The starting design is a 116-residue nanobody (VHH) that sits against Rpo7, a subunit of archaeal DNA-directed RNA polymerase. Every structure and outcome here is computed, and none is measured in an assay.

Target sequence: MFKLVTLEDTIRIPPEKFGQPIESVGYEQLRMKYEGIVDEELGYVIAVIDIKVNPVGKIIPGDGATFHKVTFSLLTFYPIIHEIVEGEVVEIAEFGAFVRIGPIDALLHVSQLMDDFITYDEKQGVLMGKETKRTLTTGDPVRVRITAVSLGRGGSGKIGVTARQPFLGKFEWIEQEIAQISGKEAEQTKPEQAESEEKGE

Starting nanobody, numbered sequentially rather than by an antibody scheme: EVKLVESGGGLVQPGGSLRLSCAASGSTNSIDLMGWYRQTPGKQRDLVADIAWNGITRYGDSVKGRFTISRDNTKNTVYLQMNSLKPEDTAVYYCYGLLAPDNDYWGQGTQVTVSS

In CDR1, Asp32 forms a salt bridge with target Lys158 and leans on target Phe98, while Leu33 rests on target Phe95. In CDR2, Trp53 lies across the target's strand residues Ala148, Val149, Ser150, Lys158 and Ile159, Ile56 meets target His109 and Gln112, and Arg58 hydrogen bonds to the backbone of target Glu94. In CDR3, Leu98 touches both phenylalanines, and Asp102 sits near the like charge of target Glu91.

As a result of p.Asp32Asn/p.Ile56Arg in the nanobody, predicted affinity drops sharply. The pair removes the charge facing target Lys158 and puts a long cation beside target His109. No reliable pose emerges, so the blame cannot be divided. The starting design remains the template, meaning the best design so far, on which each variant is built.

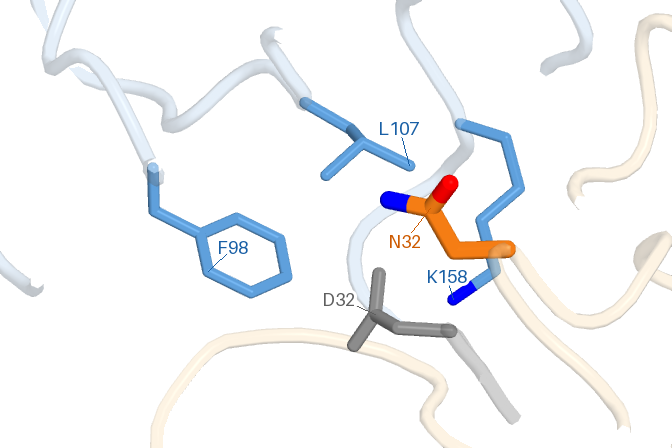
Close-up of p.Asp32Asn with target Phe98, Leu107 and Lys158, showing the old side chain in gray, the new in orange and target residues in blue. The close-ups each come from a single predicted structure, whose polar contacts are dashed; the description keeps to bonds found in a majority of the models.

On this prediction, p.Ile56Val would make binding stronger. Valine is one carbon smaller but still reaches target His109 and Gln112. Binder Asp50 gains a hydrogen bond to that histidine and binder Arg58 meets target Val110, although binder Asp32 leaves target Phe98. The trim may let CDR2 settle more snugly. Val56 enters the template.

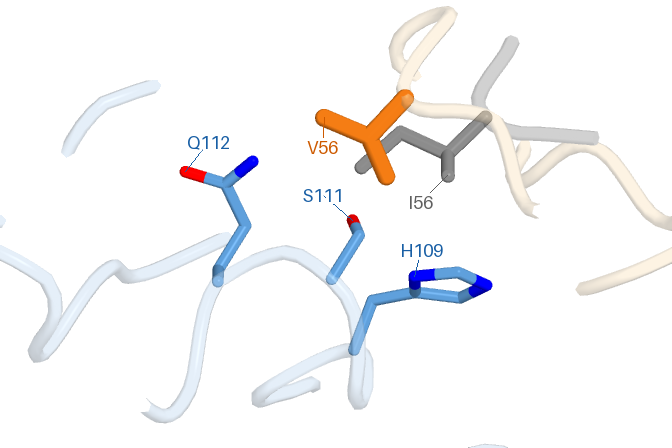
Mutation p.Ile56Val beside target His109, Ser111 and Gln112.

With p.Trp53His/p.Arg58Thr, the nanobody likely ranks far below the template. It cannot be placed with confidence. Histidine offers less surface than the indole that covered the target strands, and threonine probably cannot reach the backbone of target Glu94. Either could matter.

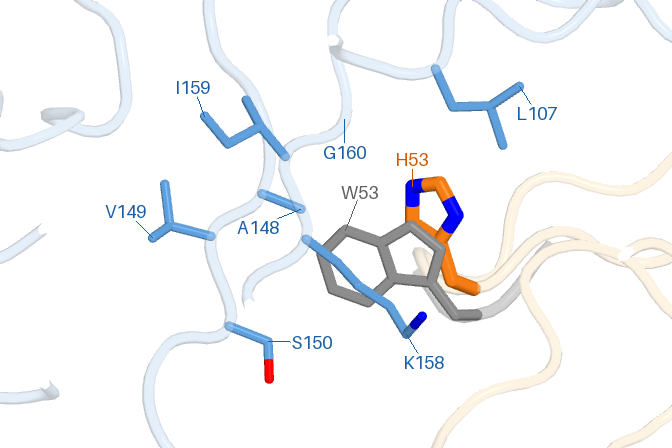
Mutation p.Trp53His, laid onto the earlier pose, near target Ala148, Ser150 and Lys158.

The computed effect of p.Pro101Ser/p.Asp102Glu is reduced target engagement. Proline brushed target Glu91 and Phe98, whereas serine only grazes the former, and the new glutamate finds no steady partner. Binder Arg58 also loses target Phe95. Removing the rigid proline may loosen CDR3.

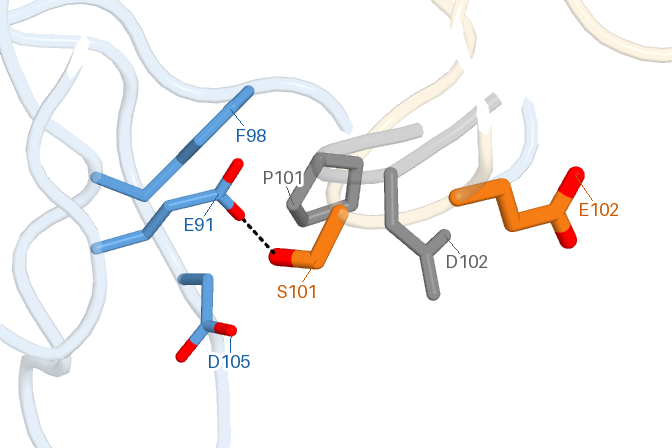
Mutations p.Pro101Ser/p.Asp102Glu with target Glu91, Phe98 and Asp105.

Following p.Arg58Met, modelled binding is about the same. Methionine keeps the contact with target Val110 but gives up target Phe95 and the hydrogen bond to target Glu94, which suggests those two are dispensable here. The template keeps arginine.

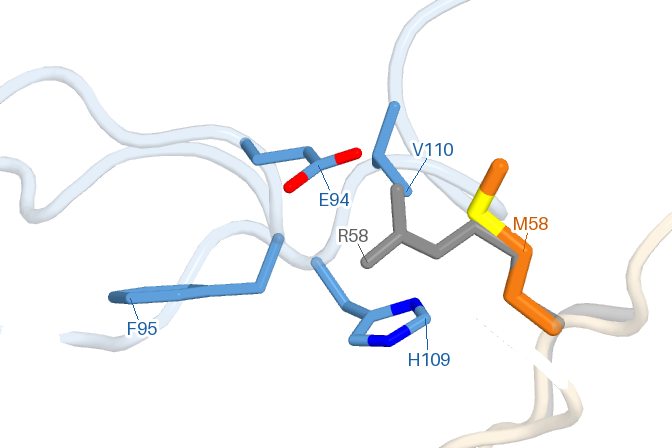
Mutation p.Arg58Met among target Glu94, Phe95, His109 and Val110.

As a result of p.Asp32Glu/p.Asn54Leu, expected affinity decreases. Glutamate retains the salt bridge to target Lys158 and now lies against target Phe98 and Leu107. Leucine keeps target Ala148 and adds target Gly160. Binder Trp53 loses target Ile159, perhaps through crowding, but the contacts do not clearly explain the decline.

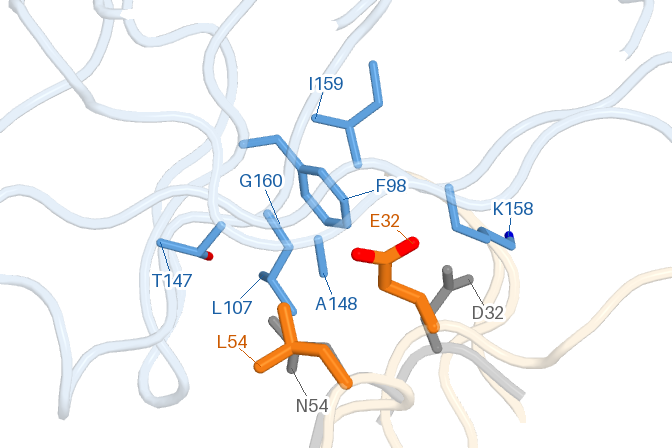
Mutations p.Asp32Glu/p.Asn54Leu with target Phe98, Leu107, Ala148, Lys158 and Gly160.

On this prediction, p.Asp32Asn/p.Asp104His would strengthen binding. Asparagine gives up the salt bridge but stays against target Lys158 and regains target Phe98. In CDR3, Pro101 reaches target Asp105, and the Asp102 backbone hydrogen bonds to target Glu91. Binder position 104 has no steady contact before or after, though shedding two negative charges may suit this acidic stretch. Both mutations join the template, and Arg56 now looks the likelier culprit in the first variant.

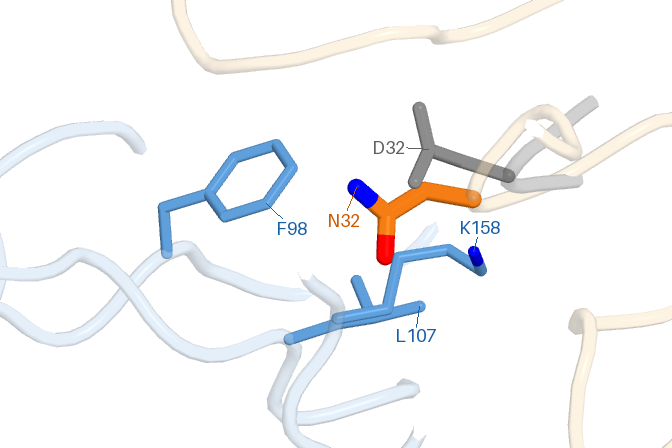
Mutation p.Asp32Asn facing target Phe98, Leu107 and Lys158.

With p.Asp50Glu/p.Asn54Arg, the design is predicted to fall far below the template. The old residues met target His109 and Ala148. Now the pose changes, with glutamate hydrogen bonding to target Ser182 and arginine meeting target Glu86, through a salt bridge, and target Phe171. The longer side chains may not fit the original site.

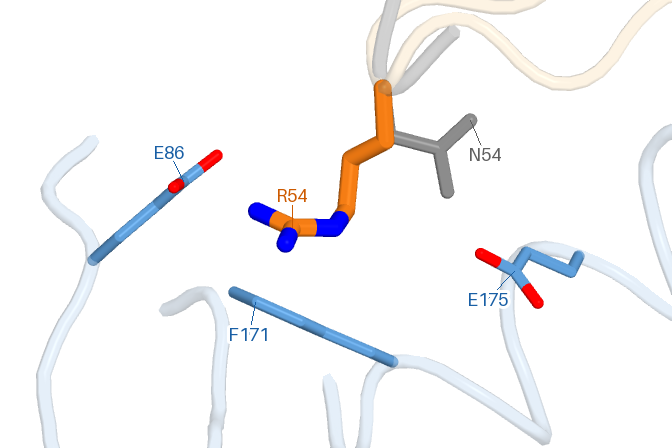
Mutation p.Asn54Arg, with the old binder laid onto the new pose, near target Glu86, Phe171 and Glu175.

The modelled effect of p.Leu33Trp is a large loss of engagement. Leucine fitted against target Phe95, whereas the tryptophan variant has no dependable pose. This single mutation suggests there is too little room for an indole.

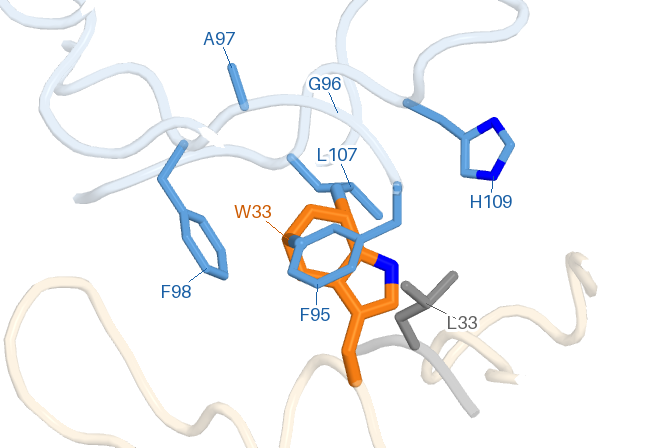
Mutation p.Leu33Trp amid target Phe95, Phe98, Leu107 and His109.

Following p.Asp50Asn/p.Ala100Thr, predicted binding is greatly reduced. Asparagine still hydrogen bonds to target His109, but threonine loses alanine's light touch on target Phe98. Binder Asn32 and Pro101 also let go of target Phe98 and Asp105, respectively. The missing charge, the branched side chain or both may be responsible.

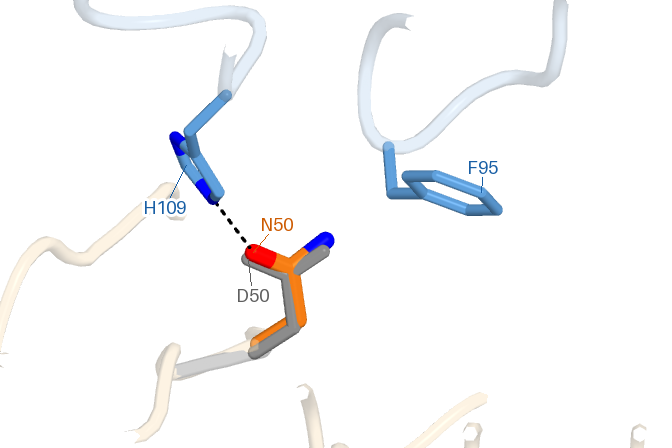
Mutation p.Asp50Asn beside target Phe95 and His109.

As a result of p.Asp50Ser/p.Pro101Ala, computed affinity falls steeply. The pair removes the carboxylate bonded to target His109 and the ring resting on target Phe98 and Asp105. The resulting complex is too uncertain to show which loss matters more.

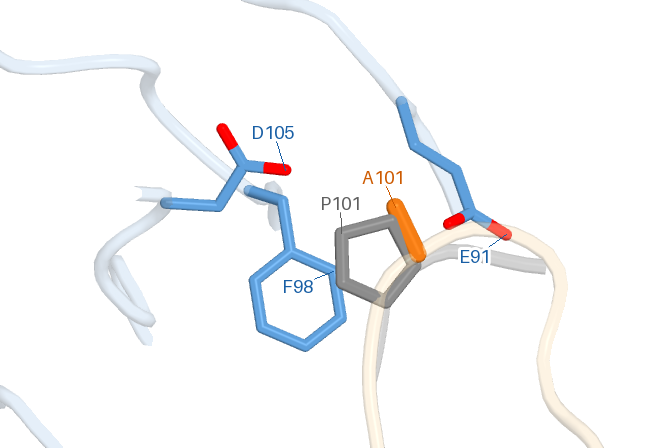
Mutation p.Pro101Ala near target Glu91, Phe98 and Asp105.

On this prediction, p.Leu33Ile/p.Asp102Leu would make binding weaker. Isoleucine keeps target Phe95 and adds target Leu107. The new leucine keeps the backbone hydrogen bond to target Glu91 and replaces a like charge with packing. All of that looks helpful, so the contacts leave this result unexplained.

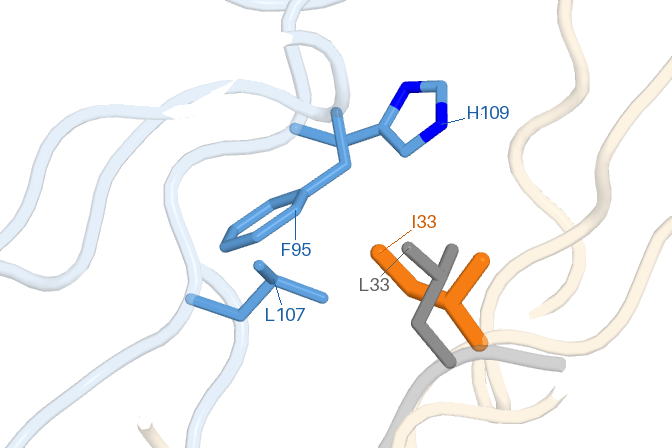
Mutation p.Leu33Ile with target Phe95, Leu107 and His109.

With p.Leu33Ile/p.Trp53Ala, the nanobody likely ranks far beneath the template. No trustworthy pose remains. Since the same isoleucine still allowed docking in the previous variant, stripping the indole from the target strands is the more plausible cause.

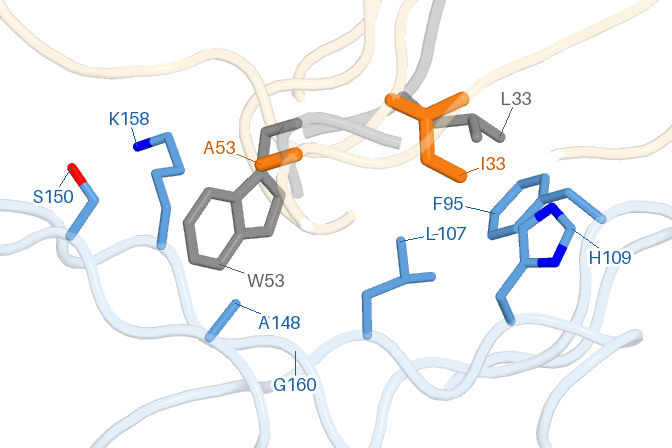
Mutations p.Leu33Ile/p.Trp53Ala with target Phe95, Leu107, Ala148, Ser150 and Lys158.

The predicted effect of p.Asn29Asp/p.Ala100Gly is improved engagement. Asparagine only skimmed target Gly155 and Ser156. Aspartate settles on that glycine and forms a salt bridge with target Lys158, giving the lysine an acidic partner again. The new glycine grazes target Phe98 as alanine did, while binder Asn32 loses that ring and binder Tyr37 loses a hydrogen bond to target Glu94. The salt bridge is a tempting explanation, but neither mutation is tested alone. Both are carried forward.

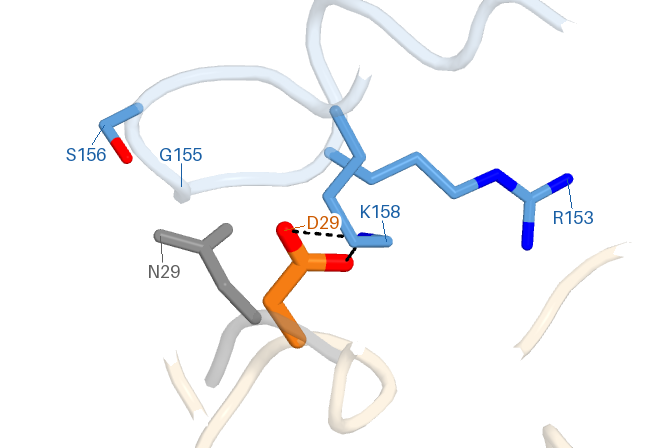
Mutation p.Asn29Asp beside target Arg153, Gly155, Ser156 and Lys158.

Following p.Asn54Asp/p.Leu98Ala, modelled binding is enhanced. Their partners are unchanged: target Ala148 for aspartate, and target Phe95 and Phe98 for alanine. However, binder Asp29 gains a hydrogen bond to target Ser156, and binder Asn32 and Tyr37 recover the contacts just lost. Less bulk against the rings may permit a closer fit. This pair also enters the template.

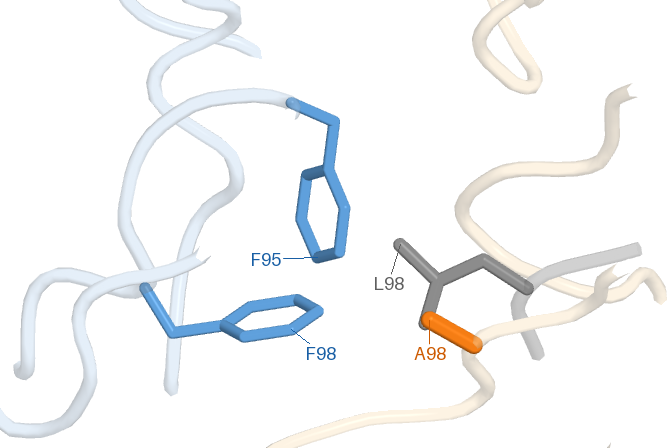
Mutation p.Leu98Ala facing target Phe95 and Phe98.

As a result of p.Asp54Arg/p.Gly100Trp, expected affinity drops heavily. Arginine reverses the charge beside target Ala148, and tryptophan adds great bulk where glycine skimmed target Glu91 and Phe98. Crowding is plausible, though there is no credible pose to check.

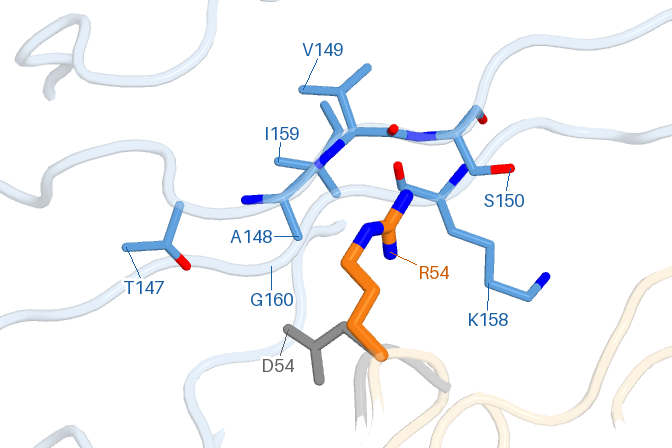
Mutation p.Asp54Arg, laid onto the earlier pose, near target Thr147, Ala148, Lys158 and Gly160.

On this prediction, p.Asp102Gly would leave binding essentially unchanged. The like charge near target Glu91 disappears while the backbone hydrogen bond to it persists, so the repulsion probably costs little. The template keeps aspartate.

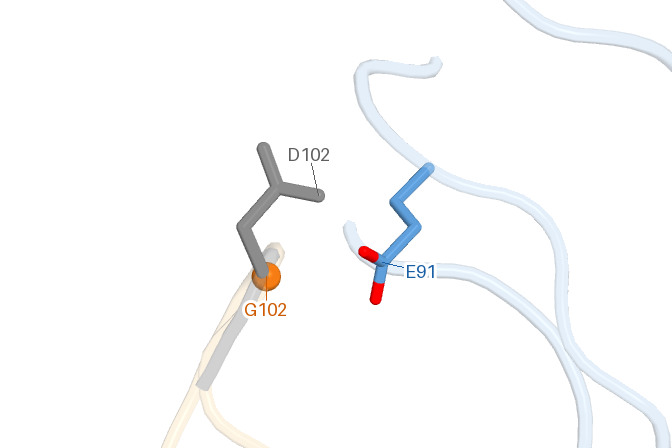
Mutation p.Asp102Gly beside target Glu91.

The best design overall is p.Asn29Asp/p.Asp32Asn/p.Asn54Asp/p.Ile56Val/p.Leu98Ala/p.Ala100Gly/p.Asp104His. It is predicted to bind far better than the start, with a confidently modelled interface.

Final sequence: EVKLVESGGGLVQPGGSLRLSCAASGSTDSINLMGWYRQTPGKQRDLVADIAWDGVTRYGDSVKGRFTISRDNTKNTVYLQMNSLKPEDTAVYYCYGALGPDNHYWGQGTQVTVSS

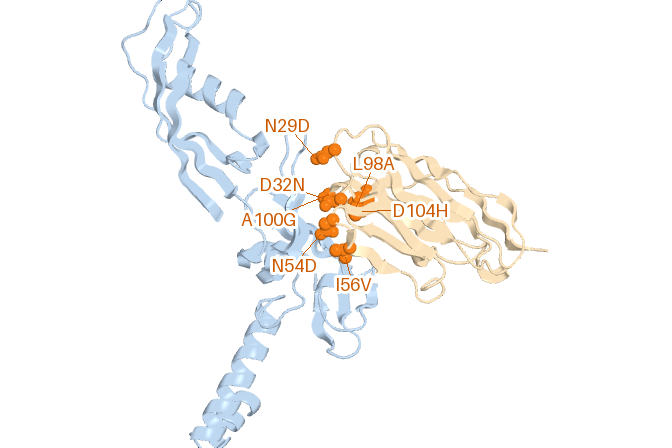
The whole final complex, with the target pale blue, the binder pale orange and side chains that differ from the start as orange spheres.

The predictions favor a binder that covers target Phe95 and Phe98 with mostly compact side chains: Asn32, Leu33, Ala98 and Pro101, joined by Tyr96 and His104. They favor a broad aromatic, binder Trp53, across the target strands, and an acid at binder position 29 for target Lys158 and Ser156. Target His109 appears best served by a short acid and a small hydrophobe, binder Asp50 and Val56. Binder Tyr37 and the Asp102 backbone supply hydrogen bonds to target Glu94 and Glu91, while the binder tolerates methionine at 58 and glycine at 102.

They disfavor bulky replacements at binder positions 33, 54, 56 and 100, and giving up Asp50, Trp53 or Pro101. Among the gains and losses, only valine at 56 and tryptophan at 33 are isolated, so the other preferences are inferences from paired mutations.